Side-chain substitutions in a minibinder against a divergent AAA domain-containing protein

The site on this divergent AAA domain-containing protein from Bacteroidota posed a problem of mixed chemistry. Nonpolar side chains on its strands and helices lay beside acidic and basic loops, so a binder had to cover greasy surface without leaving buried polar groups unpartnered. All structures and binding effects described here were computed, and none was measured.

Target sequence: MEDVVAKTIAGFMNTRGGNLFIGIDDEGKPLGLVENYRCLKKPGRDGFEQYIMQLISTKLGTNYCSLVDVSFYQIEGLDVCHLEIKHAHSPVYLHQDDRSHFYIRTGNGTRELDIPEALNYIEENLNGR

Starting binder, 74 residues: QLSKKSQKKFFDFIKIILKSLKKKGASEEKIKKVQKLGKEYKNSSFNTNFFKKLIKILNDDDDDIFLNILFLFQ

The starting binder, which could not be placed reliably on the target, was the first running best. Each mutant was made from the running best and compared with it. Residues belong to the binder unless marked as the target's.

1. The first mutant carried phenylalanine in place of loop residue Asn47 and leucine in place of Phe51 in helix 3, neither of which had assignable contacts. It came out behind in the prediction. Its placement also remained uncertain, leaving no structural explanation.

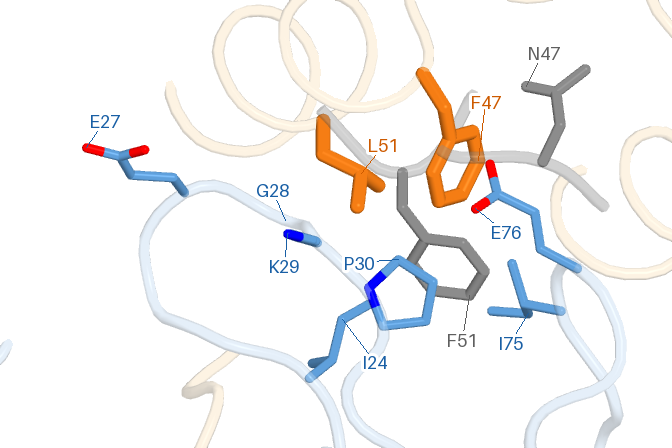
Leucine in place of Phe51 and phenylalanine in place of Asn47, with old side chains gray, new ones orange and target residues, including Ile24, Pro30 and Ile75, blue. The close-ups each come from a single predicted structure, whose polar contacts are dashed; the text goes by what most predictions agree on, which may be fewer bonds.

2. Glycine in place of Lys23 (helix 1), proline in place of Ile55 (helix 3) and tyrosine in place of loop residue Phe71 also altered positions without defined contacts. Predicted affinity was lower, and no reliable complex emerged. Glycine and proline may have destabilized the helices.

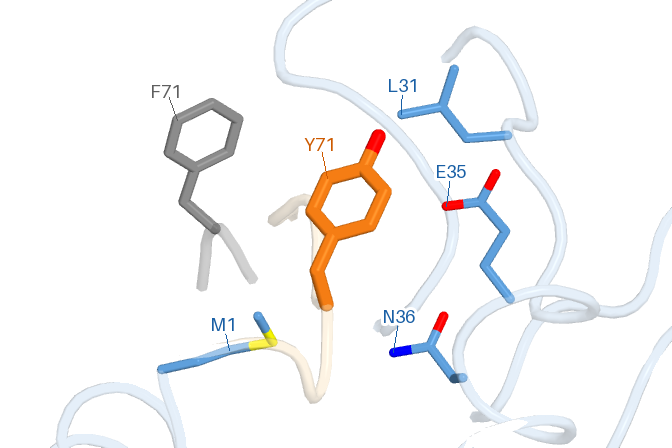
Tyrosine in place of Phe71 near target Glu35 and Asn36, with the old binder overlaid on the new pose.

3. The binder's strand, still without defined partners, received glutamate in place of Leu67 and methionine in place of Asn68. This mutant was predicted to bind far better and became the running best. Glu67 formed backbone hydrogen bonds with target Asn19 and Phe21, lay against target Thr8, Phe12 and Leu20, and made a salt bridge with target Arg105. Met68 contacted target Phe21, Ile24 and Asp25. Together, the charge pairing and nonpolar contact probably fixed the strand in register.

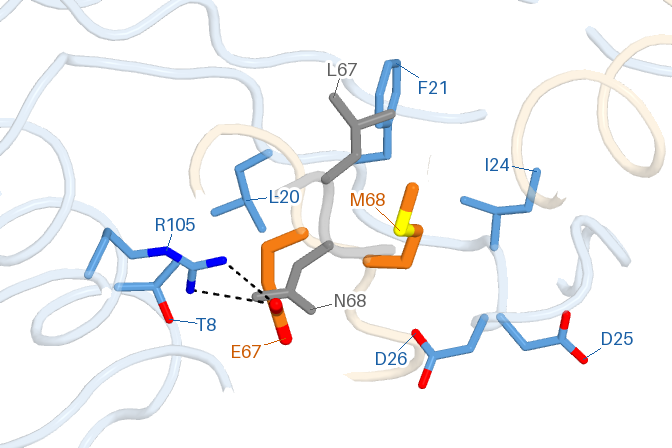
Glutamate in place of Leu67 and methionine in place of Asn68 near target Phe21, Ile24 and Arg105, with the old binder overlaid on the new pose.

4. Leucine in place of Lys24 (helix 1) accompanied proline in place of Phe66 (strand). The backbones of the old residues had hydrogen-bonded to target Arg16 and Arg105, respectively, and Phe66 had touched target Asn19. The pair was expected to reduce affinity. Leu24 kept its bond, but the binder shifted and Pro66 only grazed the target, suggesting that proline suited the strand poorly.

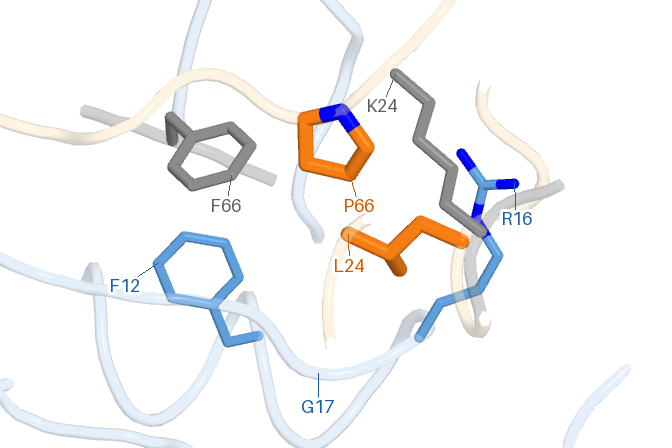
Proline in place of Phe66 and leucine in place of Lys24 near target Phe12 and Arg16, with the old binder overlaid on the new pose.

5. This mutant had valine in place of strand residue Ile69, which had contacted target Val4, Val5 and Leu20, and leucine in place of Phe71, which had rested on target Glu35. It was predicted to bind worse. Val69 kept the backbone pairing but lost target Val5, while Leu71 reached target Met1, Val5, Ile22 and Phe48. Ile55 left target Asp26 through Gly28, which may have offset the gains.

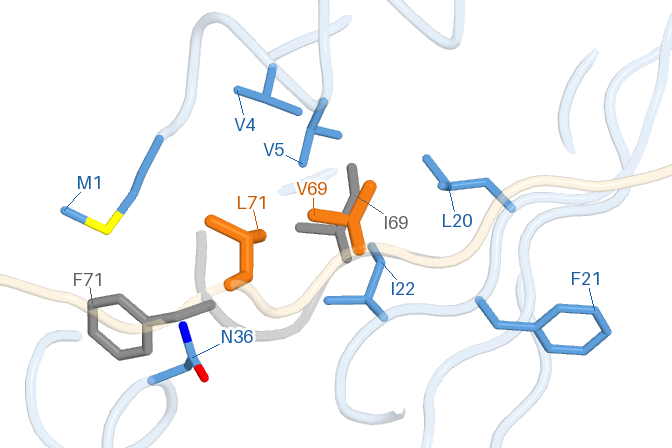
Valine in place of Ile69 and leucine in place of Phe71 near target Val4, Val5 and Leu20.

6. Helix 1 received lysine in place of Ile16, which had lain against target Glu84, and alanine in place of Lys24, whose backbone bonded to target Arg16. Predicted affinity was much higher, and both substitutions were carried forward. Lys16 formed a salt bridge with target Asp69 and a hydrogen bond with target Ser71, while Ala24 kept the backbone bond. Lysine probably suited this acidic patch better than isoleucine, and alanine may have eased repulsion near the target arginine.

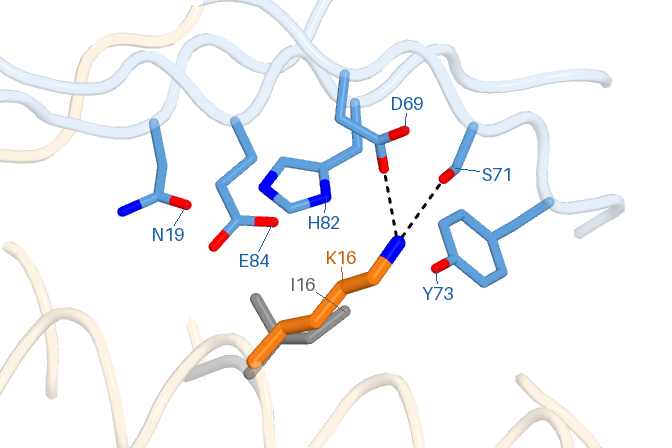
Lysine in place of Ile16 near target Asp69, Ser71 and Glu84.

7. Methionine in place of loop residue Ile65, which had touched target Arg16 and bonded to target Asn19, came with tryptophan in place of terminal Gln74, which had no lasting contact. The mutant came out behind in the prediction. Trp74 covered target Asn36, Cys39, Phe48 and Tyr51, and Met65 traded target Arg16 for Gly18. Met68 and Ile69 lost target Ile24 and Ile22, respectively, so the added surface may have come at the strand's expense.

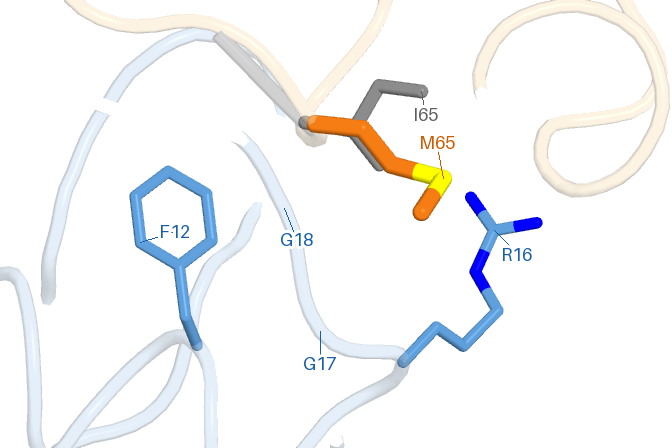
Methionine in place of Ile65 near target Arg16 and Gly18.

8. Phenylalanine in place of Ile69 was combined with valine in place of loop residue Phe73. Ile69 had contacted target Leu20 and Ile22, and Phe73 target Asn36, Cys39, Leu40 and Tyr51. Predicted affinity was lower. Phe69 touched only target Asn19, losing the backbone bonds to target Phe21 and Gly23, and Val73 moved to target Asp25 and Leu31. The end of the chain had apparently slipped from its seat.

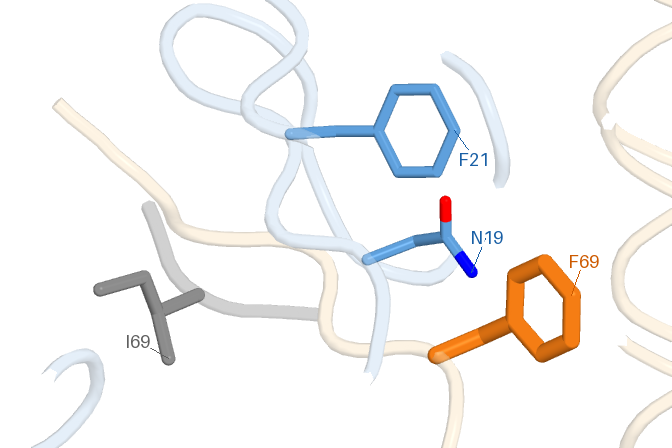
Phenylalanine in place of Ile69 near target Asn19 and Phe21, with the old binder overlaid on the new pose.

9. Lysine was put in place of both Ser20 (helix 1), a hydrogen-bond partner of target Asn19, and Phe46 (loop), which had leaned on target Tyr73. The mutant was predicted to bind far worse and could no longer be placed reliably. Long, charged side chains may have fitted poorly at either position.

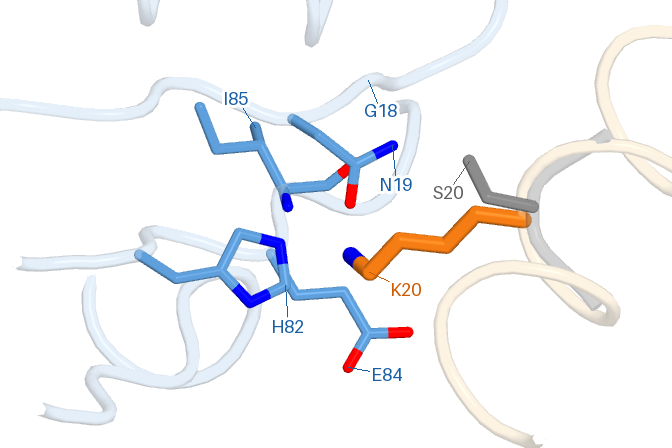
Lysine in place of Ser20 near target Asn19 and Glu84, with the mutant overlaid on the earlier pose.

10. Helix 3 received methionine in place of Phe51, which had touched target Ile24 and Ile75, and arginine in place of Lys52, which had touched target Gly28. Proline went in place of loop residue Asp64, a hydrogen-bond partner of target Arg105 and Gly107. These substitutions were expected to reduce affinity. Met51 kept both partners and Arg52 met target Glu27, but the binder shifted and Pro64 made no lasting contact, plausibly the main cost.

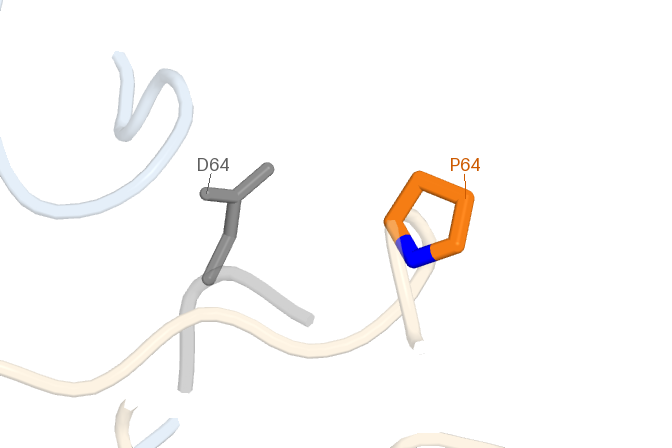
Proline in place of Asp64, with the old binder overlaid on the new pose and no target residue close enough to draw.

11. Leucine went in place of Phe46, Ile65 and Phe71, loop residues that had contacted target Tyr73, Arg16 and Glu35, respectively. The prediction put this mutant behind. Leu46 and Leu65 kept those partners, whereas Leu71 merely brushed target Asn36. Helix 3 also lost contacts with target Asp26 through Gly28, which may have contributed.

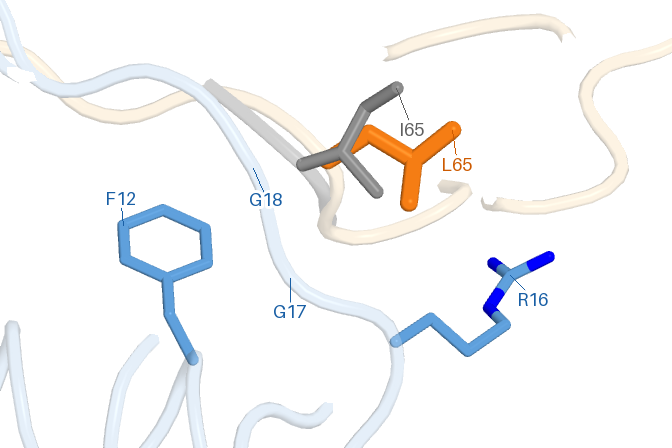
Leucine in place of Ile65 near target Phe12 and Arg16.

12. This mutant combined leucine in place of Ile65, valine in place of Phe66 and serine in place of loop residue Leu70. The first two had lain against target Arg16 and Asn19, respectively, and Leu70 against target Ile24, Asp25 and Leu31. It came out ahead in the prediction and became the running best. Leu65 kept its backbone pairing, Val66 and Phe51 reached target Phe21, and Lys16 gained target His82 and Glu84, although Ser70 made only glancing contact. Better coverage of the target's aromatic ring may have outweighed that loss.

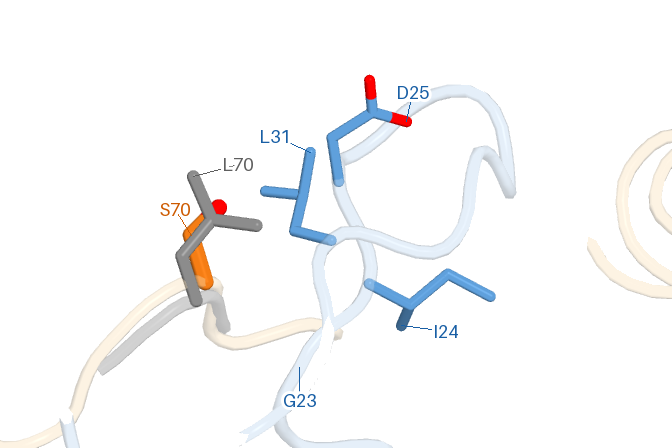
Serine in place of Leu70 near target Ile24, Asp25 and Leu31.

13. Proline in place of Asp64 was paired with leucine in place of Phe71. Asp64 had hydrogen-bonded to the backbone of target Gly107 and Asn108, and Phe71 had rested on target Glu35. Predicted affinity was much lower. Pro64 stayed against the target loop without those bonds, Asp62 and Asp63 also lost hydrogen bonds, and Leu71 scarcely reached the target. The thinner polar network was a likely contributor.

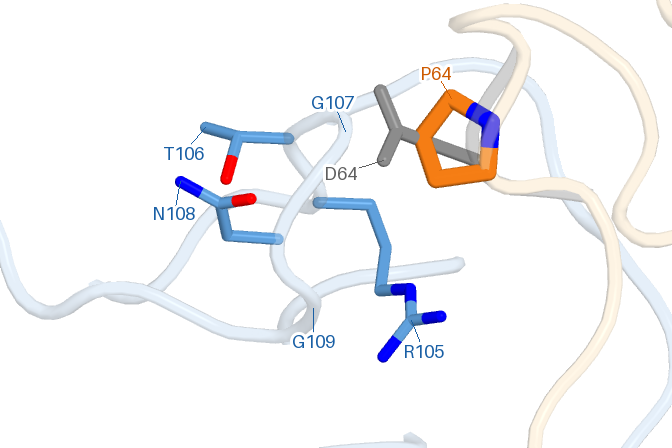
Proline in place of Asp64 beside target Arg105 through Gly109.

14. Tyrosine went in place of Ser20, Asp64 and Leu65, whose partners had included target Asn19, Gly107 and Arg16, respectively. The mutant was predicted to bind worse. Tyr20 bonded to target Gly17 instead, Tyr64 touched target Gly107 and Asn108 without hydrogen bonds, and Tyr65 kept its backbone pairing but lost target Arg16. The bulky rings apparently did not make up for the displaced interactions.

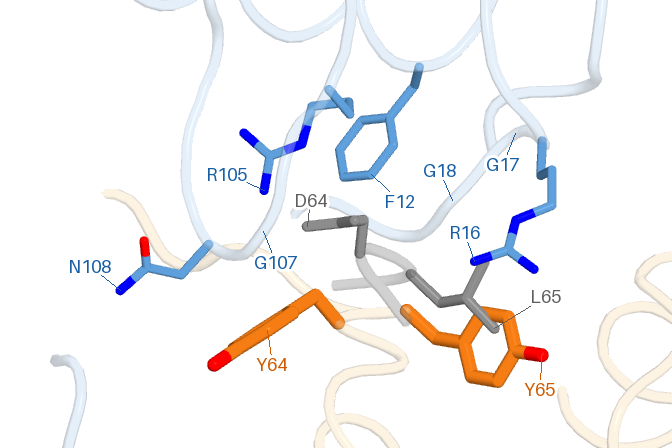
Tyrosine in place of Asp64 and Leu65 near target Arg16, Gly107 and Asn108.

15. Proline in place of Leu58 (helix 3), aspartate in place of Leu65 and leucine in place of Phe73 altered residues that had touched target Phe21, Arg16 and the patch around target Tyr51, respectively. The mutant came out far behind in the prediction, with no dependable placement. A disrupted helix and reduced nonpolar contact were both plausible causes.

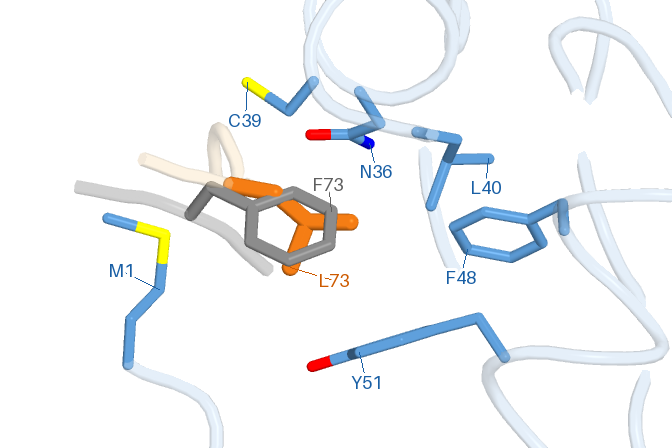
Leucine in place of Phe73 near target Cys39, Leu40 and Tyr51.

16. This mutant had tyrosine in place of Phe46, phenylalanine in place of Ile69 and glutamine in place of Phe73. Phe46 had contacted target Tyr73, Ile69 target Val5 and Leu20, and Phe73 target Asn36, Cys39, Leu40 and Tyr51. The combination was expected to reduce affinity greatly. Tyr46 and Phe69 kept the earlier contacts, Phe69 even adding target Val4 and Thr8, but Gln73 found no steady partner. Vacating that largely nonpolar patch was probably costly.

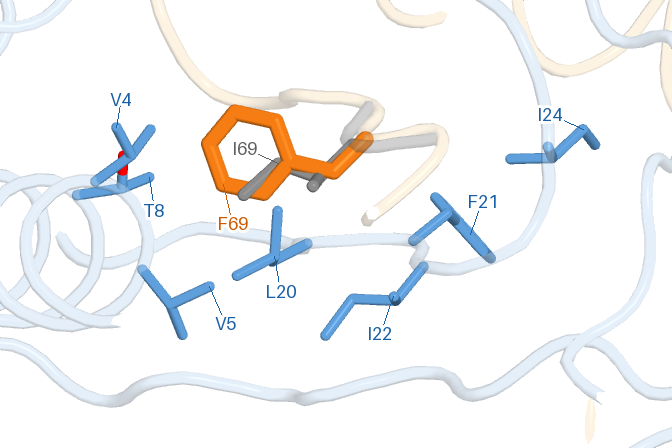
Phenylalanine in place of Ile69 near target Val4, Val5, Thr8 and Leu20.

17. Arginine in place of Lys16, the partner of target Asp69 and Ser71, came with tyrosine in place of both Leu54 and Leu58 in helix 3. Leu58 had rested on target Phe21, which Leu54 only grazed. Predicted affinity was far lower. Arg16 added a salt bridge with target Glu84 and Tyr54 met target Phe21, but Tyr58 disengaged and Lys52 and Ile55 lost contacts. The larger rings may have unseated helix 3, although arginine's effect was not isolated.

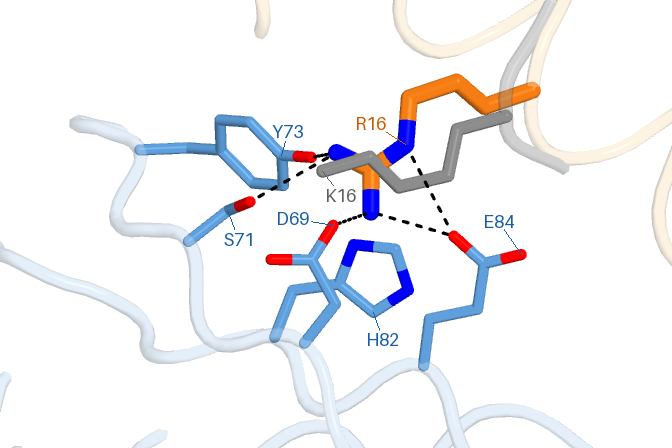
Arginine in place of Lys16 near target Asp69, Ser71, Tyr73 and Glu84.

The overall best was mutant 12, which formed a confidently modelled complex and was predicted to bind far better than the starting binder. It carried Glu67 and Met68 from mutant 3, Lys16 and Ala24 from mutant 6, and its own Leu65, Val66 and Ser70.

Final binder: QLSKKSQKKFFDFIKKILKSLKKAGASEEKIKKVQKLGKEYKNSSFNTNFFKKLIKILNDDDDDLVEMISFLFQ

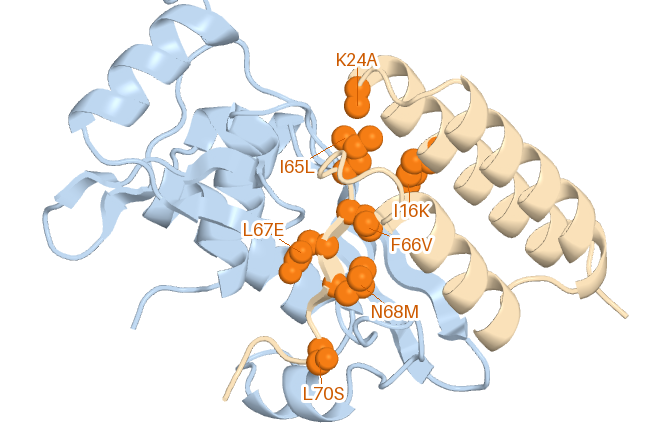
The final complex, with the target pale blue, the binder pale orange and side chains that differ from the start as orange spheres.

The predictions favored a binder whose residues 65 to 69 paired through their backbone with target Asn19, Phe21 and Gly23. Along this stretch they favored glutamate at 67 facing target Arg105, methionine at 68 and isoleucine at 69. Nonpolar side chains at 13, 51, 55, 58 and 66 surrounded target Phe21. Farther out, the favored arrangement had lysine at 16 against target Asp69, a small hydrogen-bonding residue at 20, aspartate at 64 bonding to target Gly107 and Asn108, and phenylalanine at 46, 71 and 73, the last covering target Cys39, Leu40 and Tyr51. Small side chains sufficed at 24 and 70.

The predictions disfavored mutants with proline in helix 3 or at 64 or 66, large residues at 20, tyrosines at 54 and 58, or any tested replacement of Asp64, Ile69, Phe71 or Phe73. They also tended to disfavor new contacts gained at the expense of existing ones. Because every mutant carried several substitutions, these preferences at single positions remained inferences.